Side-chain requirements of a minibinder against a SAM-dependent methyltransferase

The target is a SAM-dependent methyltransferase, or possibly one domain of it, with the sequence: MTTADVSHAYSQRADEYVAAVGHIEAVHPADLELVREWAAGLEGELIDAGCGPGHWTSFLQDHGASVEGVDLVPTFISQAKARYPGVPFRVGTLDDLKAPDASLGGILAWYSIIHMTPAEVAAALREFARCVWPGGGLLLGFFEGLQLESFPHAVVPAYYWPIEELSRRLSAAGFETVETHSRVGPGHRPHGAIAARRFDHSQKDENAHAS

The starting design is a minibinder of 94 residues: MIIFLEIKEEDGDDIIYFEFEGKEYYAKLDPKKRGVFFVKNAKTDKFLIPITLDGDKVWADMFFPKYEKLMFDLLDFINNSEEILDILRKAKRR

Structure prediction before any mutation:
Amino acid sequence: MTTADVSHAYSQRADEYVAAVGHIEAVHPADLELVREWAAGLEGELIDAGCGPGHWTSFLQDHGASVEGVDLVPTFISQAKARYPGVPFRVGTLDDLKAPDASLGGILAWYSIIHMTPAEVAAALREFARCVWPGGGLLLGFFEGLQLESFPHAVVPAYYWPIEELSRRLSAAGFETVETHSRVGPGHRPHGAIAARRFDHSQKDENAHAS
Amino acid sequence: MIIFLEIKEEDGDDIIYFEFEGKEYYAKLDPKKRGVFFVKNAKTDKFLIPITLDGDKVWADMFFPKYEKLMFDLLDFINNSEEILDILRKAKRR
Repeated sequence: MTTADVSHAYSQRADEYVAAVGHIEAVHPADLELVREWAAGLEGELIDAGCGPGHWTSFLQDHGASVEGVDLVPTFISQAKARYPGVPFRVGTLDDLKAPDASLGGILAWYSIIHMTPAEVAAALREFARCVWPGGGLLLGFFEGLQLESFPHAVVPAYYWPIEELSRRLSAAGFETVETHSRVGPGHRPHGAIAARRFDHSQKDENAHAS
Repeated sequence: MIIFLEIKEEDGDDIIYFEFEGKEYYAKLDPKKRGVFFVKNAKTDKFLIPITLDGDKVWADMFFPKYEKLMFDLLDFINNSEEILDILRKAKRR
């Protein structure tokens, strides 16, 4: 499955996708609280990487963040701009965010890596690490599973990720996991989230992430 | 509680009609035929949620707080009805 295949599939479903999931009412209350608290603990510019129709980007801005939404799907960006005219959005890819080195306070990637192969995720994590300054944040939302394996998602195939496996890959890319979350519900695919911090190369001072 | 109403064929697709808390809904195969079914309000045709047939069961790929009870009851109802699952399996193979 290629990036172009994913973009094409979502473009064909843009109206259906926005109607079903493209609004904050479709978000679990625990995830709203997690994302809000995560962003409140950060400074500087944020990117909502894989923002879709923009509801998370708008939510973050409403709660005081300086944030821009980036998505591969041009139709989603057009809809996001129309729905949230005071919020910045642009078309882009997660493996080339076009942000300067160490220029971001954090990145939100909420269910935006789920269609990527493990190799594509590795490339995205390297780009995230390049863009986020030392001590800056990363929050991932994804489908949790016992094994790294694909499944037939409603739009295109997606991957389950073991939290421990994804944490190891985050560490290899330069992010320290600071908290993890999981949730299951009847008939629903398991949910996972990881909040991480970019390694601070001046880390002889342990209080940089006092937790 | 899910109240099953009927199964109705339309243009070669089987559509499942049901009632939940006094409102009518239907589940219809995604025209792109990828084992996805859209659940919609029967009076307004408002799109609510997709469900996915994967292996022996249907799944919700997303969580919808507004429709949590509907989804839990619907998924339970479908996944415990072999007749309905067989209808969905046939529609997926078309």

The site combines a largely helical stretch of the target, from R13 to P29, with two target loops, one around P152 to A154 and the other around P186 to R189. The binder reaches all three through its own loop at positions 60 to 65. Binder A60 forms backbone hydrogen bonds with target G187 and R189, binder D61 and D54 both form salt bridges with that arginine, and binder F64 and P65 lie against target A26 and its neighbors.

All structures and binding outcomes described here come from computation, and none has been measured. Each mutant is built on the best design so far, called the baseline, and compared with it.

1. W59L is expected to reduce affinity sharply. In the baseline, this strand tryptophan rests against target H188 and R189, whereas the leucine mutant cannot be placed reliably on the target. A flat aromatic ring can lie along histidine and arginine side chains, and the smaller, branched leucine probably cannot supply that surface. The starting design remains the baseline.

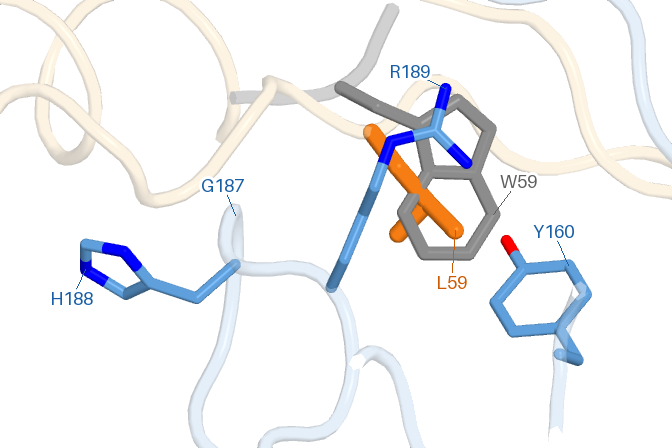
W59L beside target G187, H188 and R189, with the old side chain in gray, the new one in orange and the target residues in blue. The close-ups each come from a single predicted structure, whose polar contacts are dashed; the text goes by what most predictions agree on, which may be fewer bonds.

2. Together, V36K and L48I bring a large predicted reduction in affinity and are discarded. Both positions lie in binder strands, where V36 contacts target A154 and L48 only grazes target A20. The mutant has no dependable bound structure. A long, charged lysine may suit the small nonpolar contact at A154 poorly, but its effect cannot be separated from that of L48I.

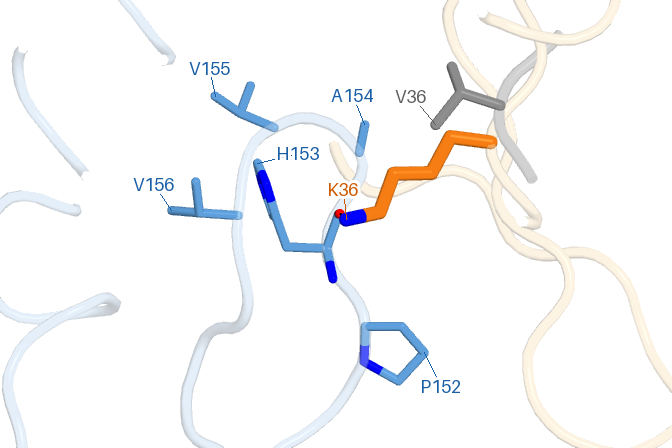
V36K and the target loop from P152 to V156.

3. With D54F, affinity is expected to fall steeply. The strand aspartate of the baseline touches target P152 and pairs with the positive charge of target R189. Phenylalanine removes the negative charge and adds bulk, and no trustworthy binding arrangement emerges. Either the lost salt bridge or crowding near the proline could be responsible, and D54 is retained.

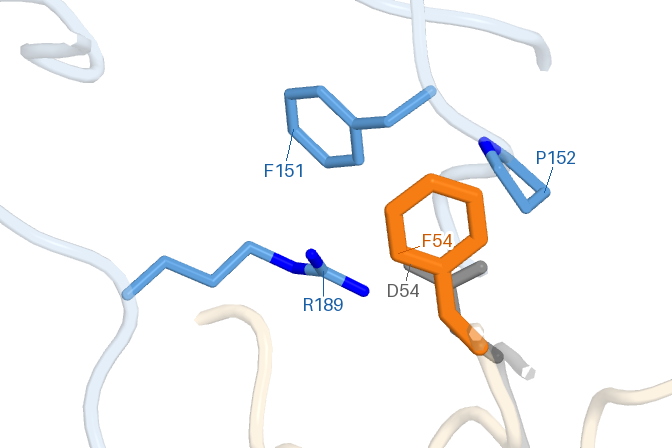
D54F with target F151, P152 and R189.

4. The edit D61E is expected to reduce affinity greatly. From the binder loop, D61 lies against target H153, accepts a hydrogen bond from the backbone of target A154 and forms a salt bridge with target R189. Glutamate keeps the charge and adds just one methylene group, yet the mutant's placement becomes uncertain. This suggests that the position depends on exact reach, with the shorter side chain holding its carboxylate between the two target loops. The baseline is unchanged.

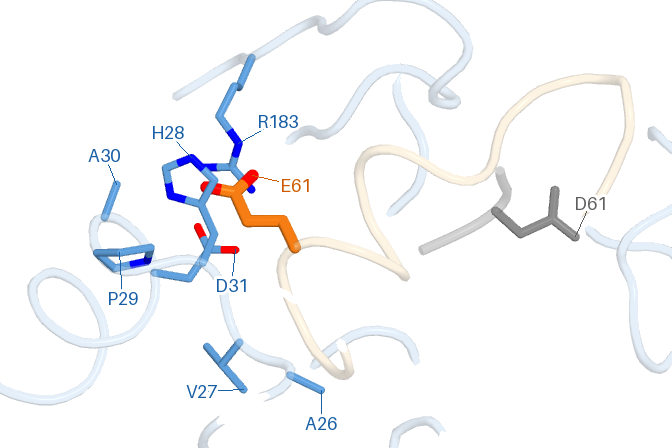
D61E laid onto the earlier design's pose, with target A26 to D31 and R183.

5. Combining F47L with D61N lowers predicted affinity by a wide margin, so neither is kept. Binder F47, a loop residue, normally covers target A20, and the mutant's contacts cannot be assigned with confidence. Asparagine is close to aspartate in size but cannot form a salt bridge with target R189. The result fits a need for charge at position 61, although the loss of the ring at 47 may also contribute.

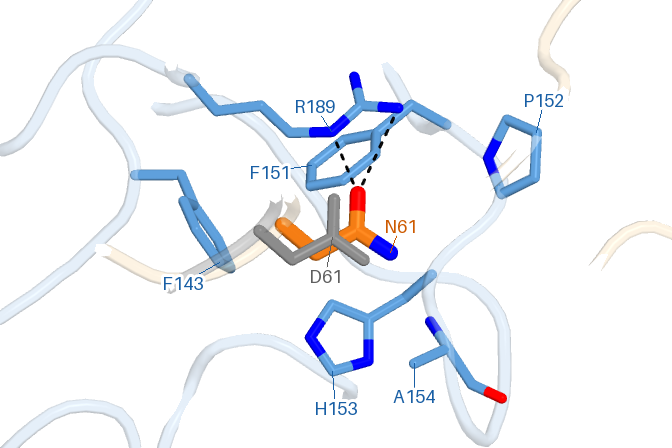
D61N among target F143, H153, A154 and R189.

6. F63D is expected to reduce affinity, though less severely than the preceding edits. The loop phenylalanine sits against target H28 and H188, and with aspartate in its place the binder finds no well-defined position. These histidines appear to be served better by a broad ring than by a small carboxylate, which is costly to remove from water. F63 stays.

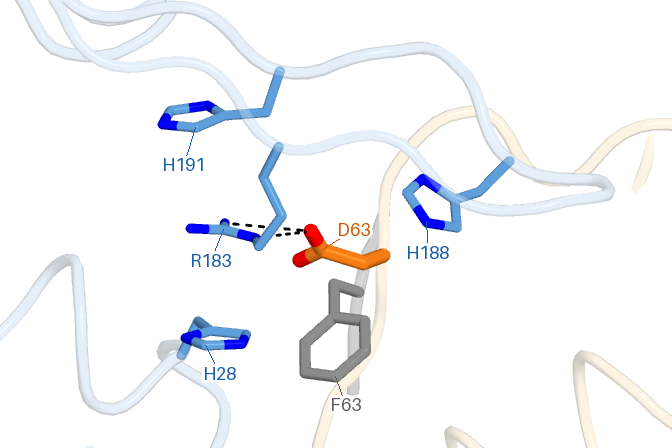
D63 in place of F63 (F63D), near target H28, R183, H188 and H191.

7. P65Y is expected to enhance affinity greatly, and this mutant becomes the baseline. The loop proline lies along target A26 to P29 but has no amide hydrogen to donate. Tyrosine keeps the contacts with target H28 and P29 and adds a backbone-to-backbone hydrogen bond with target A26. Elsewhere, binder T52 gains a contact with target A154 and a hydrogen bond to target R189, binder F63 exchanges target H28 for R183, and binder F38 leaves target E16. The newly available backbone amide is a plausible source of the gain, though the ring and these rearrangements may share in it.

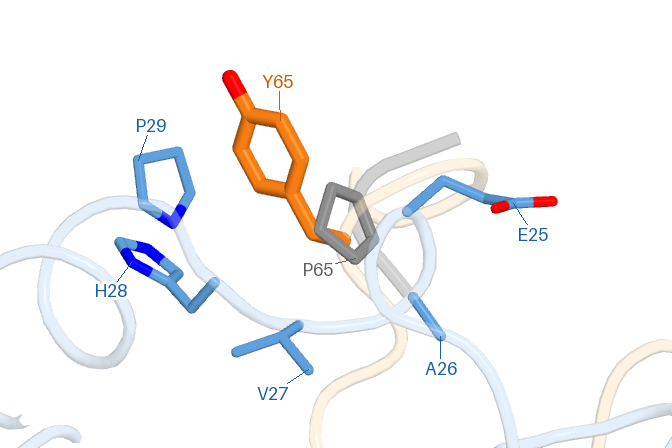
P65Y alongside target E25 to P29.

8. For L48M with L75E, the prediction is a large reduction in affinity. Binder L48 has only a marginal contact with target A20, while the helix residue L75 lies over target G187 and H188. The mutant yields no reliable complex. Putting a charge where leucine covers the target loop seems the likelier cause, but neither edit is tested alone, and both are dropped.

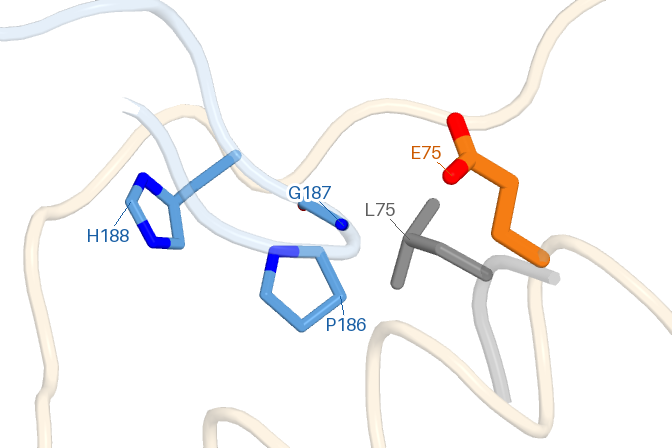
L75E with target P186, G187 and H188.

9. The pair K33D and D61E is expected to weaken affinity substantially and is set aside. In the baseline, the loop lysine K33 donates hydrogen bonds to the backbone of target H153 and V155, which an aspartate side chain cannot do. How the mutant would sit on the target is unresolved. Because D61E is already damaging by itself in mutant 4, this result says little about position 33.

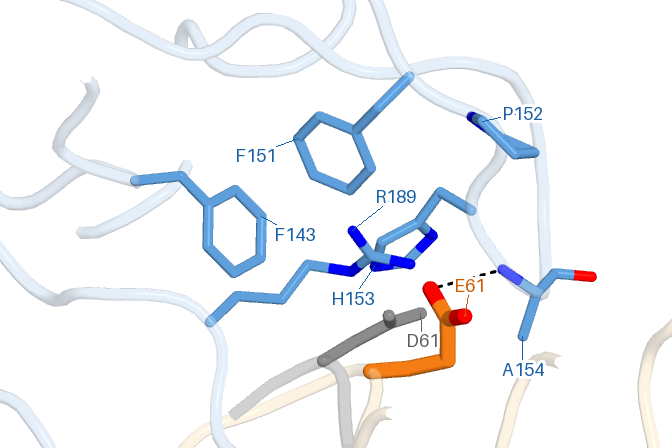
D61E with target F143, F151 to A154 and R189.

10. Predicted affinity drops sharply when L48F is combined with A60P, and the baseline stands. Binder A60 contacts target H188 and bonds through its backbone to target G187 and R189. Proline removes the amide hydrogen and restricts the loop's shape, which could explain why no convincing complex is obtained. A larger side chain at binder position 48, near target A20, may add to the problem.

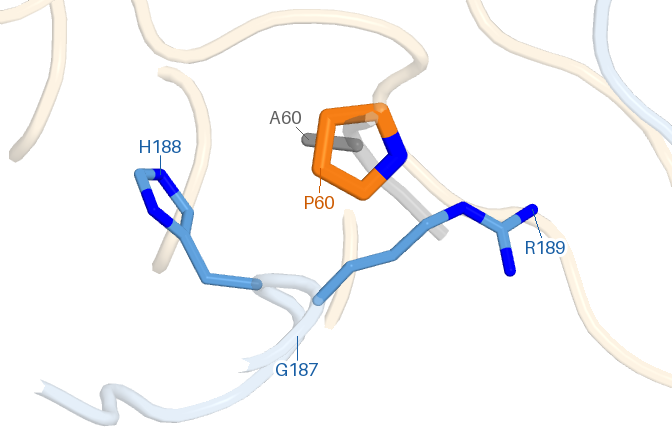
A60P next to target G187, H188 and R189.

11. W59Y together with D61V is expected to reduce affinity markedly, and the mutant is not retained. Binder W59 spans target G187 to R189 in this baseline, but the new side chains cannot be located with any assurance. Tyrosine preserves an aromatic face, whereas valine can form neither the salt bridge to target R189 nor the side-chain hydrogen bond to target A154. Chemistry therefore points toward D61V, without this pair isolating it.

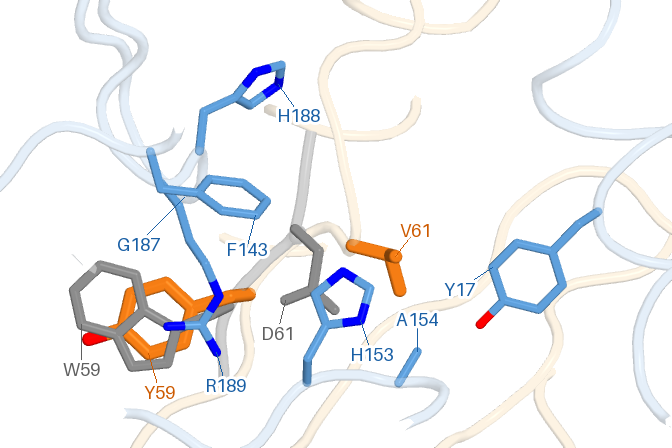
D61V and W59Y with target F143, H153, A154 and G187 to R189.

12. A60Q and E68S jointly cause a large loss of predicted affinity and are not carried forward. Glutamine 60 still contacts target H188 and bonds to the backbone of G187, but the backbone bond to R189 is gone. Serine gives up the faint contact of helix residue E68 with target H28. Binder T52 also loses target A154 and R189, and binder W59 loses target G187, while binder M62 gains target Y17. A looser hold on the R189 loop may account for the outcome, though the share of each edit is unknown.

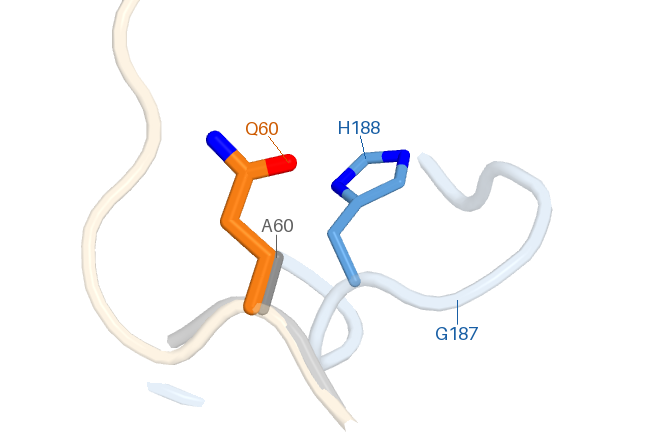
A60Q beside target G187 and H188.

13. The mutant carrying T52N and E68L is expected to have much lower affinity. The strand threonine links target A154 and R189, while asparagine bonds to the backbone of target P152 instead. Leucine 68 makes no lasting contact. The binder shifts on the target, separating binder P50 from target A154, binder W59 from target G187 and binder F63 from target R183. The new hydrogen bond apparently does not repay these losses, whichever edit drives them, and the baseline is kept.

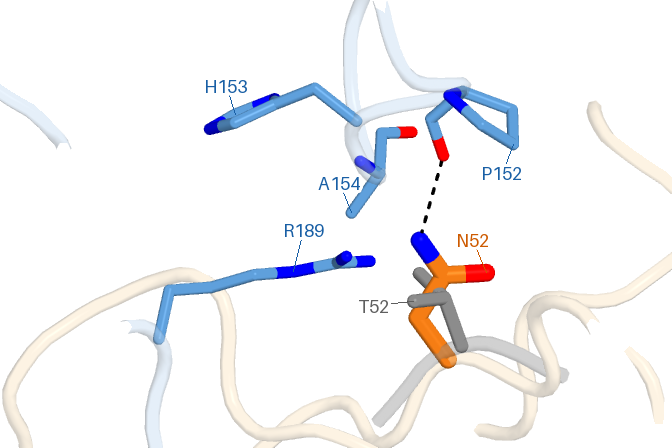
T52N near target P152, H153, A154 and R189.

14. W59S paired with N79Q is expected to reduce affinity heavily, so both are left behind. Serine offers almost none of the surface that tryptophan lays against target G187 to R189, and the helix residue N79 only brushes target G187 to begin with. The bound arrangement is again uncertain. This agrees with a need for a ring at binder position 59, although N79Q cannot be excluded as a cause.

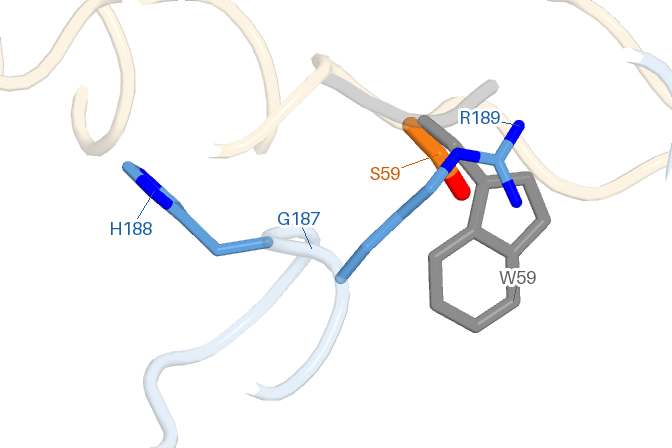
W59S with target G187, H188 and R189.

15. A steep reduction in affinity is predicted for K33E with L75I, and the pair is rejected. Glutamate 33 loses the lysine's hydrogen bonds to the backbone of target H153 and V155, while isoleucine 75 keeps target G187 but no longer reaches H188. Binder M62, F63 and M71 gain contacts with target Y17, H28 and H188, respectively, but binder T52 loses target A154 and R189, and binder W59 loses target G187. The added contacts seem unable to compensate for a poorer fit to both target loops.

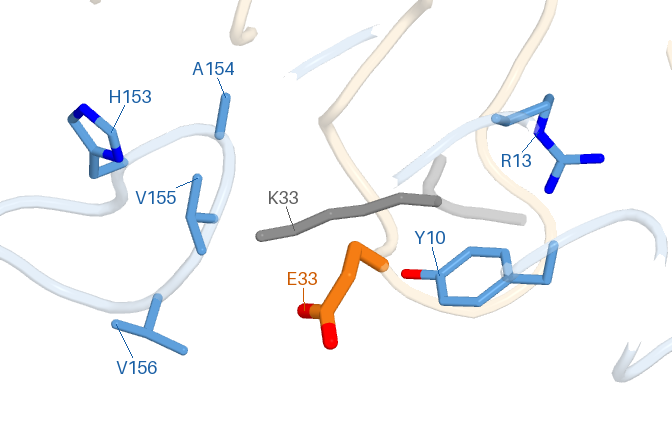
K33E with target Y10, R13 and H153 to V156.

16. A27V and D76E together are expected to enhance affinity, and both enter the baseline. Binder position 27, in a strand, has no persistent target contact as either alanine or valine. In the binder helix, D76 likewise has none, but the longer glutamate reaches target P186. That extra reach may explain the gain. Valine generally suits strands and might help the binder's own fold, but the contacts cannot show whether it does.

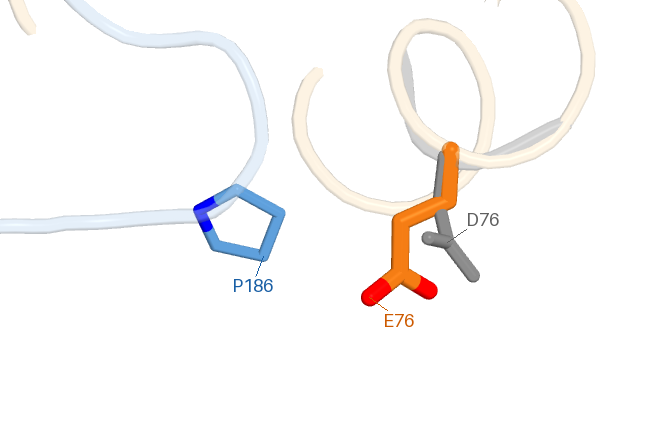
D76E and target P186.

17. Introducing W59Y with A60V enhances predicted affinity, making this mutant the baseline. Tyrosine 59 stays against target R189 while giving up H188. Valine 60 keeps the contact with target H188 and the backbone bonds to G187 and R189, and binder D61 gains a contact with target F143. A compact valine may add nonpolar surface without disturbing the backbone pairing, but neither edit can be credited alone. Since tyrosine is tolerated here, D61V becomes the more probable cause of the loss in mutant 11.

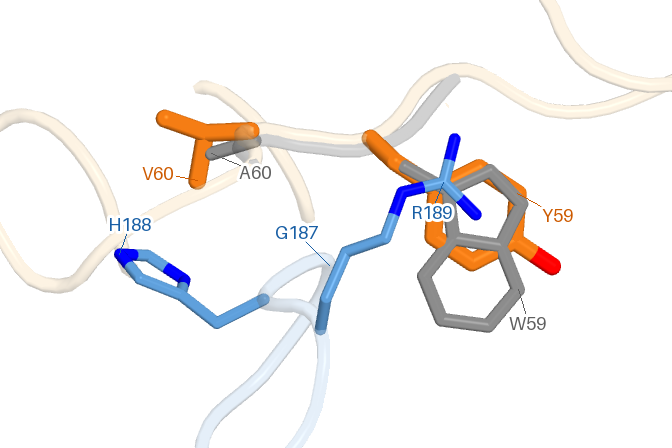
A60V and W59Y beside target G187, H188 and R189.

18. K33A combined with D61L is expected to reduce affinity greatly, leaving the baseline as it is. Alanine cannot make the lysine's hydrogen bonds, which now go to the backbone of target A154 and V155. Leucine might in principle lie against target F143 and H153, but it cannot reproduce the polar links from D61 to target A154 and R189. No credible bound structure results, plausibly because both edits remove polar anchors from the same target loop.

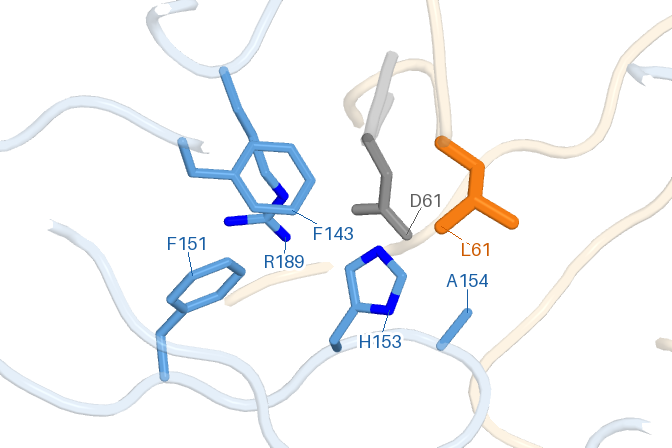
D61L among target F143, F151, H153, A154 and R189.

The best design of the series is mutant 17, which carries A27V, W59Y, A60V, P65Y and D76E. Its predicted affinity is far higher than that of the starting design, and its interface is modelled with confidence. Its sequence is: MIIFLEIKEEDGDDIIYFEFEGKEYYVKLDPKKRGVFFVKNAKTDKFLIPITLDGDKVYVDMFFYKYEKLMFDLLEFINNSEEILDILRKAKRR

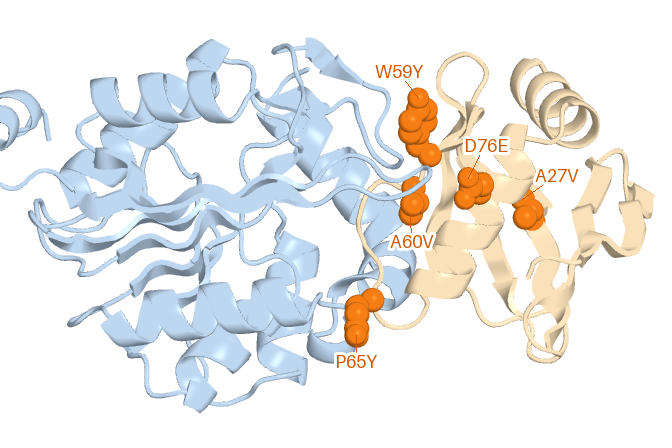
The whole final complex, with the target in pale blue, the binder in pale orange and the side chains that differ from the start as orange spheres.

The predictions favor a binder that surrounds target R189 and holds the loops on either side of it. Aspartates at binder positions 54 and 61 supply the salt bridges, and at 61 even glutamate is a poor substitute. Position 59 appears to need an aromatic ring, either tryptophan or, alongside V60, tyrosine. Position 60 suits a compact residue, alanine or valine, whose backbone can pair with target G187 and R189.

Further along the binder loop, the predictions favor phenylalanine at 63, against target H188 and R183, and tyrosine at 65, where the backbone bonds to target A26. Evidence from paired edits, which is less decisive, supports lysine at binder position 33 as a donor to the target backbone, threonine at 52, leucine at 75 over target G187, and glutamate at 76 together with valine at 27.

The edits most clearly disfavored are a bulky nonpolar group at binder position 54, a longer acid at 61, leucine in place of the ring at 59 and aspartate in place of the ring at 63. Uncharged residues at 61 and glutamine at 60 also fare poorly, though only tested in pairs. Proline is best avoided at 60 and 65, where the modelled interface uses the binder's backbone for hydrogen bonds.